# Side-chain replacements in a minibinder for an Achromobacter recombinase

The target is a recombinase from Achromobacter, possibly a single domain of it.

Target sequence: MKGKPRTAVERRFHDLLCSVVGCAACRFGHSVVTHHVSVHHMRGRTRPGVQFFVLPLCAGHHQKGTGASWMKSVHEDKAEFVTRYGTQEHLLRLCVMFVLARGHNVPDAALCAAGIDPQVAAAALAMRQEGEGGAS

Starting minibinder: MSARSRLLRRYLALMREYERIKAERALRPVPDNPPVDRVFRRLDRGVRRHRRMLRRMIEEGFPDRSLESFLVVFMVFLEDQLEEYERAQ

Predicted starting complex, target first:
Amino acid sequence: MKGKPRTAVERRFHDLLCSVVGCAACRFGHSVVTHHVSVHHMRGRTRPGVQFFVLPLCAGHHQKGTGASWMKSVHEDKAEFVTRYGTQEHLLRLCVMFVLARGHNVPDAALCAAGIDPQVAAAALAMRQEGEGGAS
Amino acid sequence: MSARSRLLRRYLALMREYERIKAERALRPVPDNPPVDRVFRRLDRGVRRHRRMLRRMIEEGFPDRSLESFLVVFMVFLEDQLEEYERAQ
């Protein structure tokens, strides 16, 4: 099956990743924030659920030959990217947890794709609510 | 340096900043700045809650990847509260 247009849920998830996290490699690998990113598909575009197996990446981390020499691009050298930044699954998990920590809901499909333990997701929500509401 | 090592280093840096502030306030317990005091109390209470939650997850045998995922929540909390503290001064 060829790739389908994104659903509204999928578009919202992609928009959250791009607007809240920015480039995952910049944020988690270099402690730098940039929102000039595009969506990288970890598992192609044809399998069911593939739109939740994604990373927000800047051009230098996403595409061949577009970044500074110190950047490792996932399309240029996936093995070097993984060595430098961690597995793509690890980064997706960090992205989804970051989005949750900033107070945004994600669809259950995104939690499943990221392999996030429901107890961990619940803990994140509990900590956020207590921080915002204070103890009463 | 790996992604895991960078995450841990960032967490430790944020915790060092928190400890520095806590120590500084112990030397000069000044009750005269209610907005700053409120932010510090939220920060301090939140740190204790996050540490308790992390300890419980360790005791329950959560895998490293889950503990690491929770550290992101803690770091976001620390970053936000430390930034608010700086702005309130």
């Amino acid at each position: 099956m060829k790739g389908k247009p994104r659903t509204a849920v999928e578009r919202r998830f992609h928009d959250l990743l791009c607007s809240v996290v920015g480039c995952a490699a910049c944020r988690f690998g270099h402690s730098v924030v940039t929102h000039h990113v595009s969506v990288h598909h970890m598992r192609g575009r044809t399998r069911p659920g593939v739109q939740f197996f994604v990373l927000p990446l800047c051009a230098g981390h996403h595409q061949k030959g577009t970044g500074a020499s110190w950047m490792k691009s996932v399309h240029e050298d996936k093995a070097e990217f993984v060595t430098r930044y961690g597995t793509q699954e690890h980064l997706l998990r960090l992205c989804v947890m970051f989005v949750l920590a900033r107070g945004h809901n994600v669809p259950d499909a995104a939690l499943c794709a990221a392999g996030i333990d429901p107890q961990v997701a619940a803990a994140a929500l509990a900590m956020r609510q207590e921080g915002e509401g204070g103890a009463s | 340096m790996s992604a895991r090592s960078r995450l841990l280093r960032r967490y430790l840096a944020l915790m060092r900043e928190y400890e520095r502030i806590k120590a500084e306030r112990a030397l000069r317990p000044v009750p005269d700045n209610p907005p700053v005091d409120r932010v510090f109390r939220r920060l301090d209470r939140g740190v204790r809650r996050h540490r308790r939650m992390l300890r419980r997850m360790i005791e329950e045998g959560f895998p490293d990847r889950s503990l690491e995922s929770f550290l992101v929540v803690f770091m976001v909390f620390l970053e936000d509260q430390l930034e608010e503290y700086e702005r309130a001064q």

All structures and binding outcomes here are computational estimates, and none has been measured.

## 1. A3T and R65S

Together, A3T in helix 1 and R65S in helix 3 are predicted to be beneficial. A3 rested against the target's Y85, whereas threonine hydrogen-bonds to that residue's backbone and touches the target's F28. S65 gives up arginine's hydrogen bond to the target's G115 backbone but no longer places a positive charge beside the target's R93. Either change could explain the gain, and both enter the working design.

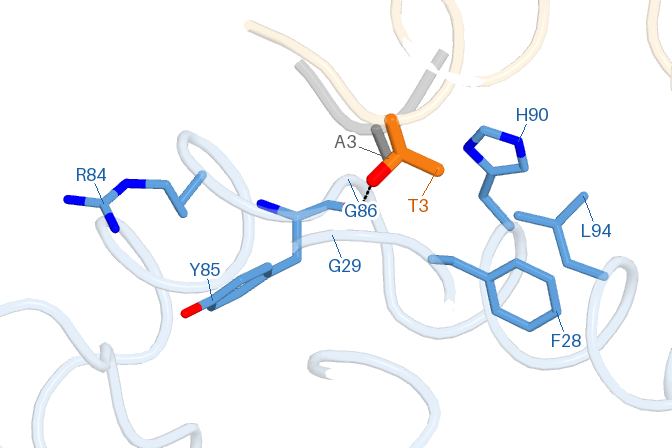
A3T near the target's F28, Y85 and H90, with the old side chain gray, the new one orange and target residues blue. In every panel, a dashed line is a polar contact in that particular model; the discussion ignores those that don't recur across predictions.

## 2. V30A

Shortening a binder loop residue with V30A is predicted to be neutral. Neither valine nor alanine keeps steady contact with the target, which probably explains the indifference. The working design retains V30.

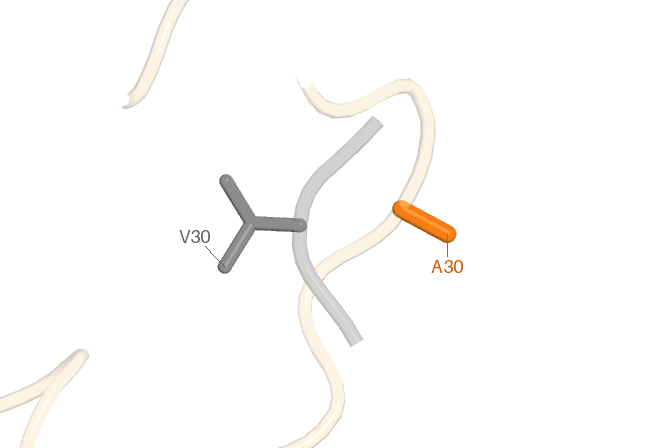
V30A, with the earlier binder superimposed on the new pose and no target residue near enough to draw.

## 3. Q81D

The helix 3 mutant Q81D ranks much lower. Glutamine only grazed the target's G131, and aspartate has no steady partner. Elsewhere, the binder's V72 and V73 lose the target's M97 and M127, respectively. Aspartate favors helices less than glutamine and may unsettle this one, so Q81 stays.

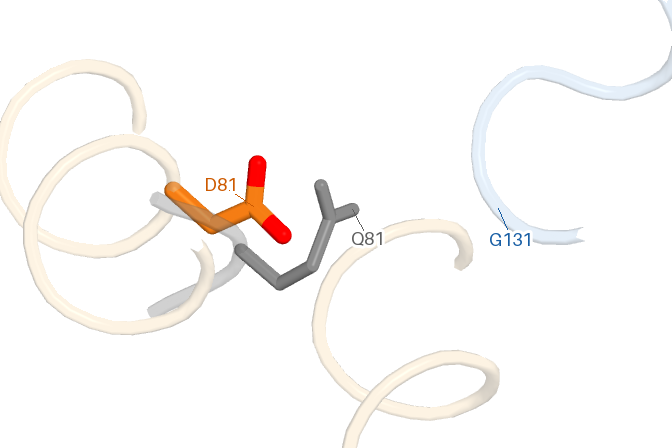
Q81D beside the target's G131.

## 4. E60L and V76A

Combining E60L in helix 2 with V76A in helix 3 is predicted to be strongly deleterious. E60 brushed the target's Q119, while V76 nestled against its F98, A101 and R102. The mutant cannot be placed reliably on the target. Lost valine packing is a plausible cause, but the pair does not separate the effects, and neither replacement is kept.

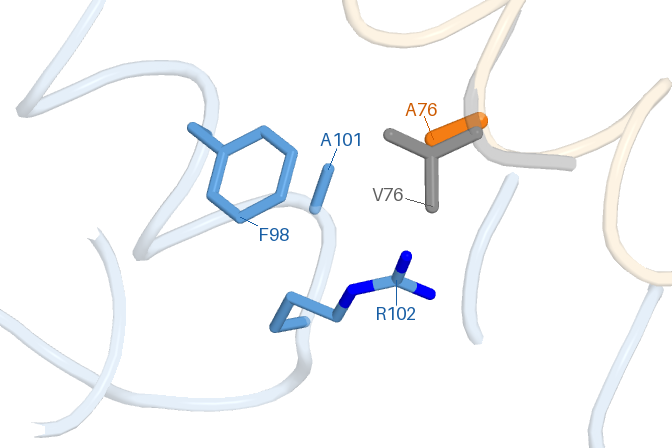
V76A by the target's F98, A101 and R102, with the mutant overlaid on the earlier pose.

## 5. F77H

With F77H in helix 3, the design ranks lower. Phenylalanine lay against the target's M127, E130 and G131. Histidine keeps M127 and hydrogen-bonds to the target's R128 and A101 backbone, but the binder's R45 loses its salt bridge to the target's E130. The new bonds may not repay the cost of a more polar ring here. F77 remains.

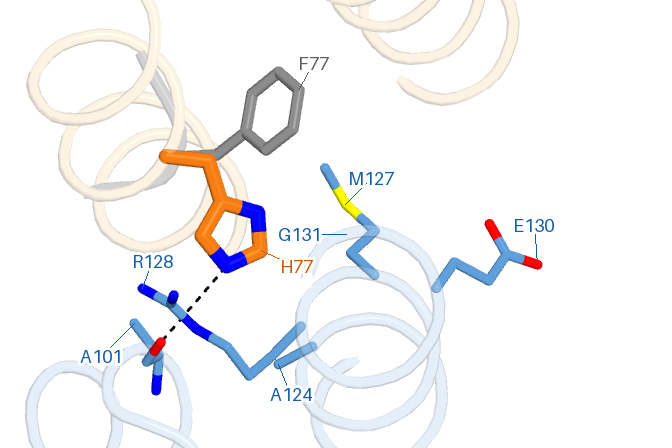
F77H among the target's A101, M127, R128, E130 and G131.

## 6. I21V

I21V, in helix 1, is predicted to be beneficial and joins the working design. Neither side chain steadily touches the target. The binder's F70 gains contact with the target's M127, while the binder's R42 leaves the target's G131. Any effect is presumably indirect, as the contacts offer no clear explanation.

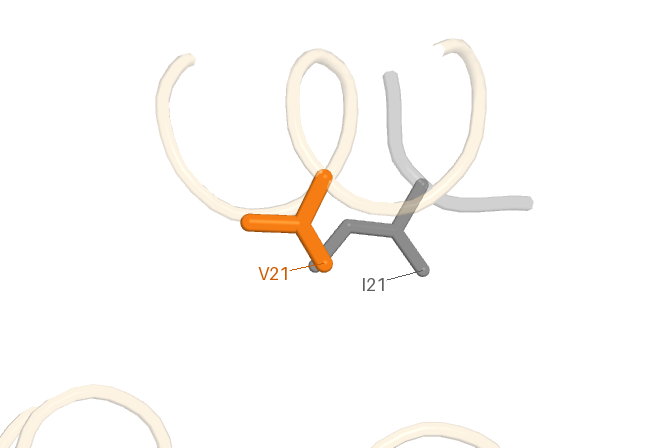
I21V, with no target residue close enough to show.

## 7. R45D and V72A

The mutant carrying R45D in helix 2 and V72A in helix 3 ranks far lower. R45 formed a salt bridge with the target's E130, and V72 lay against its M97 and F98. No dependable pose emerges. Aspartate could repel E130 and alanine could leave a hydrophobic gap, but their shares are unknown. Both are discarded.

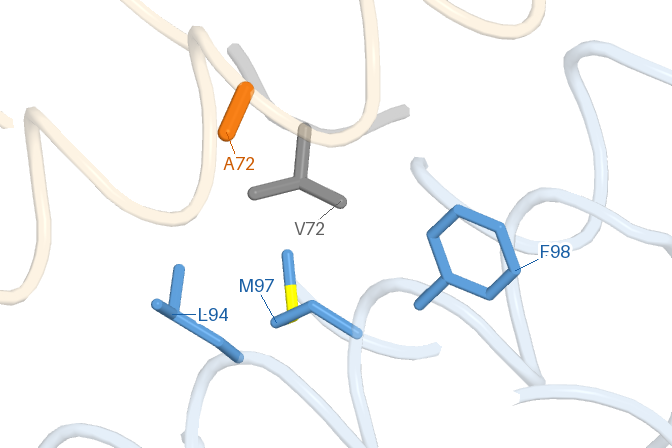
V72A near the target's L94, M97 and F98.

## 8. S65H and F77Y

Two helix 3 replacements, S65H and F77Y, are together predicted to be strongly deleterious. H65 leans on the target's R93, which serine only skimmed. F77 by now only grazes the target's G131, and tyrosine instead meets M127. Meanwhile, the binder's V72 loses the target's M97 and F98. A more polar ring at 77 again accompanies a decline, though H65 could be responsible. Neither is retained.

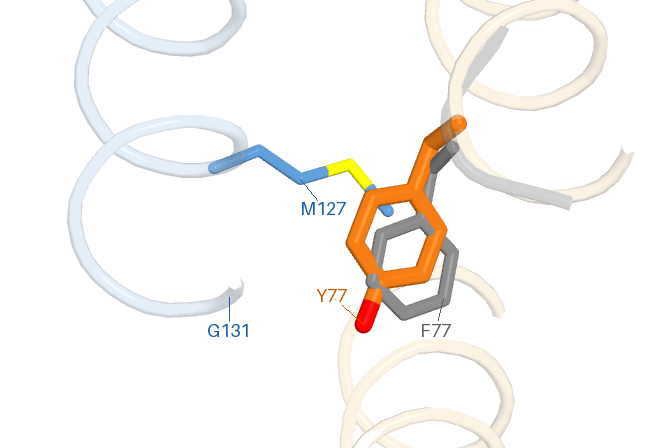
F77Y with the target's M127 and G131.

## 9. E68K and F70E

Introducing E68K and F70E into helix 3 ranks the design much lower. E68 hydrogen-bonded to the target's H90 and formed a salt bridge with its R93, while F70 covered the target's A123 and M127. The mutant's placement is uncertain, but lysine would face a like charge and glutamate a nonpolar patch. Either mismatch might suffice, and the working design is unchanged.

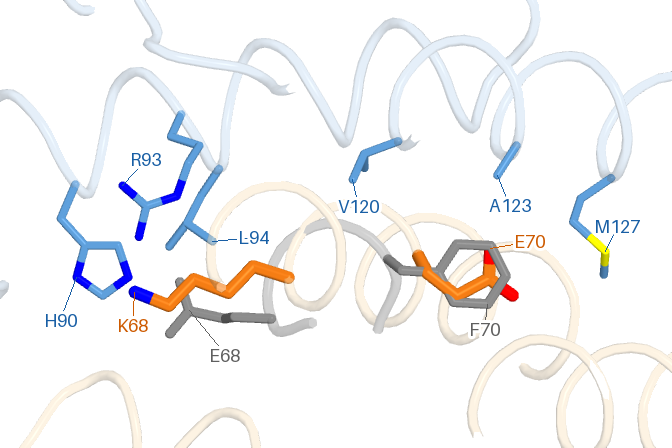
E68K and F70E overlaid on the earlier pose, near the target's H90, R93, A123 and M127.

## 10. M57F

A large benefit is predicted for M57F in helix 2. Methionine just reached the target's V120, whereas phenylalanine sits against both V120 and A123. The broad, rigid ring probably covers these small hydrophobic side chains more fully, outweighing the loss of a hydrogen bond from the binder's R49 to the target's A126 backbone. F57 enters the working design.

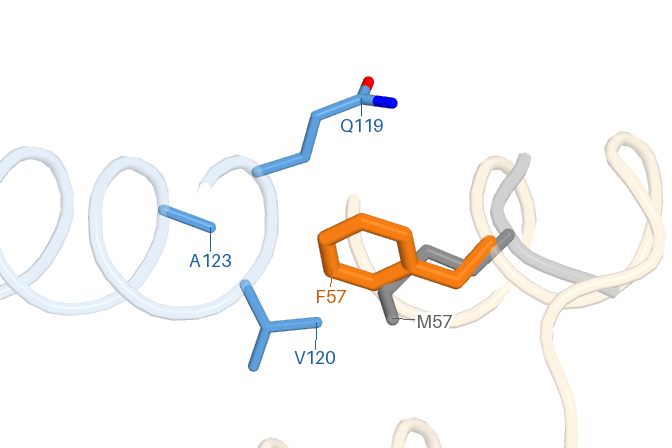
M57F beside the target's Q119, V120 and A123.

## 11. T3S and R25Y

The helix 1 pair T3S and R25Y ranks far lower. T3 hydrogen-bonded to the target's Y85 backbone and touched its H90. Serine holds neither contact, and position 25 has no steady partner before or after. The pose shifts, parting the binder's R6 and L7 from the target's G29 and L94, respectively. Threonine's methyl group may help seat this helix, though R25Y could also matter. Both replacements are dropped.

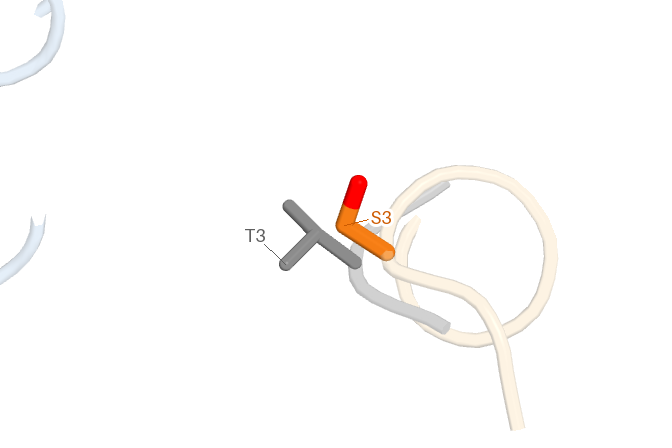
T3S, with the earlier binder superimposed on the new pose and no target residue within drawing range.

## 12. V76A

On its own, V76A in helix 3 is predicted to be strongly deleterious. Valine fitted against the target's F98, A101 and R102, and with alanine no trustworthy pose is found. Its branched side chain appears to supply essential packing, whose loss could alone account for mutant 4. V76 stays.

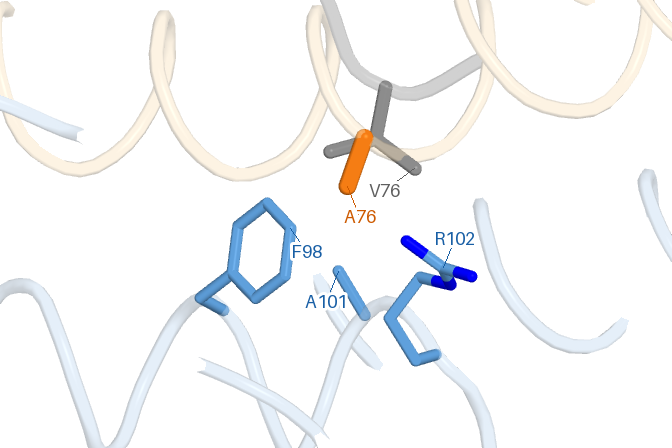
V76A next to the target's F98, A101 and R102.

## 13. E60V

E60V, in helix 2, ranks much lower. Glutamate's light touch on the target's Q119 disappears, and the binder's M53 and F57 lose the target's M127 and A123, respectively. Such a marginal contact hardly explains the drop. A polar residue may better support this part of the binder, which would also fit the leucine in mutant 4. E60 is kept.

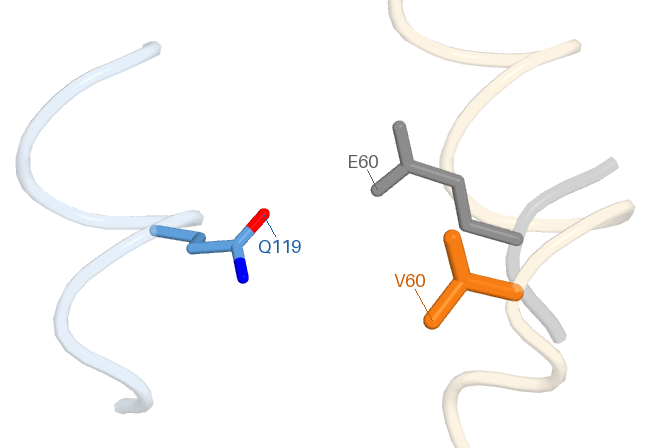
E60V near the target's Q119.

## 14. L7F and V73A

A steep fall in rank follows L7F in helix 1 with V73A in helix 3. L7 touched the target's L94, but phenylalanine finds no steady partner. V73 spanned the target's A101, A124 and M127, while alanine reaches only A124. The binder's E68 also loses its hydrogen bond to the target's H90. Poorer hydrophobic fit at either site could be responsible, and neither replacement is adopted.

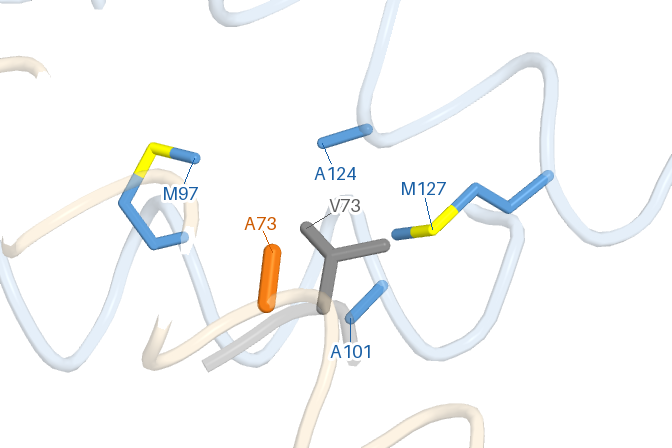
V73A among the target's M97, A101, A124 and M127.

## 15. R10A

For R10A in helix 1, the prediction is strongly deleterious. Neither residue steadily contacts the target, yet the binder's H50 and M53 both lose the target's M127. Arginine may contribute to the fold or overall charge, but the contacts leave the cause unresolved. The working design keeps R10.

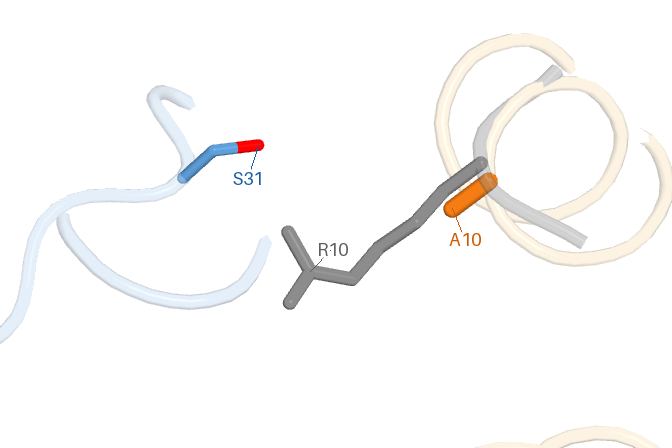
R10A near the target's S31.

## 16. F57K and E79A

Pairing F57K in helix 2 with E79A in helix 3 ranks far lower. F57 covered the target's V120 and A123, while E79 only brushed its R102. The mutant has no reliable pose. Lysine's charge seems ill suited to the patch where phenylalanine helped, although losing an acid near R102 may contribute. Both replacements are set aside.

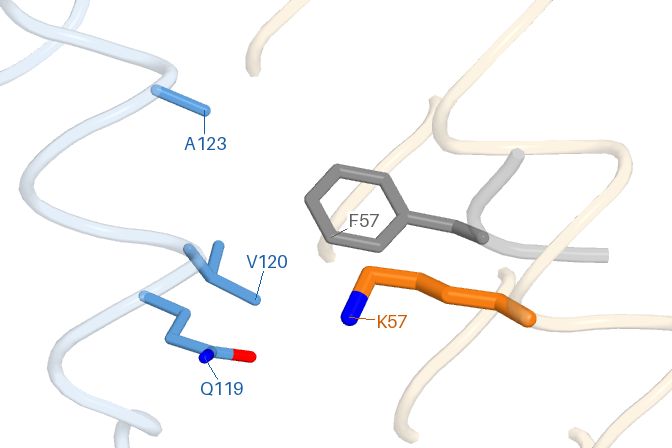
F57K by the target's Q119, V120 and A123.

## 17. F62E

The loop replacement F62E is predicted to be strongly deleterious. Phenylalanine lay across the target's D117, Q119 and V120. Glutamate gives up that packing and brings a negative charge near D117, while the binder's F57 loses the target's V120. Repulsion and lost hydrophobic cover probably act together, so F62 remains.

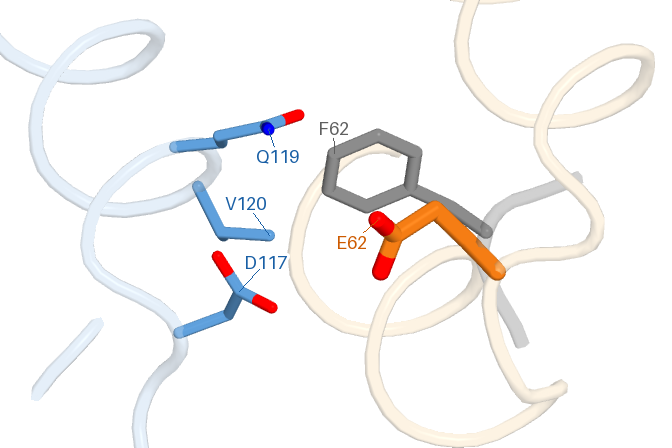
F62E beside the target's D117, Q119 and V120.

## What this target wants from a binder

The best design carries A3T, I21V, M57F and R65S. It ranks far higher than the start, and its interface is predicted with confidence.

Final sequence: MSTRSRLLRRYLALMREYERVKAERALRPVPDNPPVDRVFRRLDRGVRRHRRMLRRFIEEGFPDSSLESFLVVFMVFLEDQLEEYERAQ

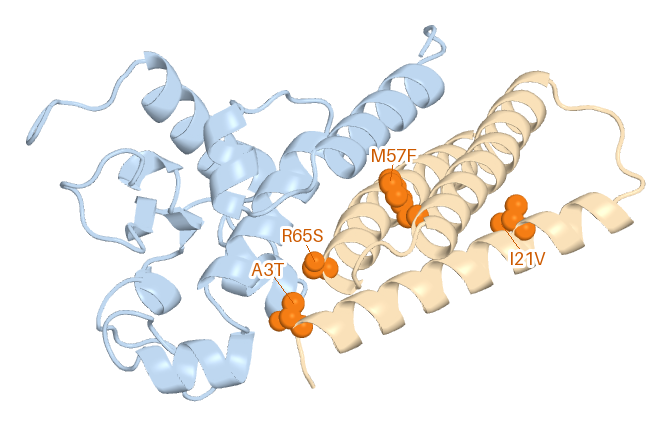
The final complex, with the target pale blue, the binder pale orange and side chains that differ from the start as orange spheres.

The predictions favor a closely fitted hydrophobic center. The binder's V72, V73 and V76 meet the target surface formed by M97, F98, A101 and A124, and the need for more than alanine is clearest at 76. The binder's aromatic F57, F62 and F70, together with M53, cover the target's V120, A123 and M127. Single replacements support phenylalanine at both 57 and 62.

Around this center, the models favor complementary polar groups. The binder's T3 and R6 hydrogen-bond to the target's backbone at Y85 and G29, while its E68, R49 and D80 pair with the target's R93, E130 and R102, respectively. None of these binder residues was replaced alone, so their individual value remains inferred.

The predictions argue against shrinking the central valines, adding charge over hydrophobic patches, placing like charges near the target's R93, D117 or E130, and making the binder's ring at 77 more polar. They also favor keeping the binder's R10, E60 and Q81, a reminder that residues with little direct contact are not necessarily free to change.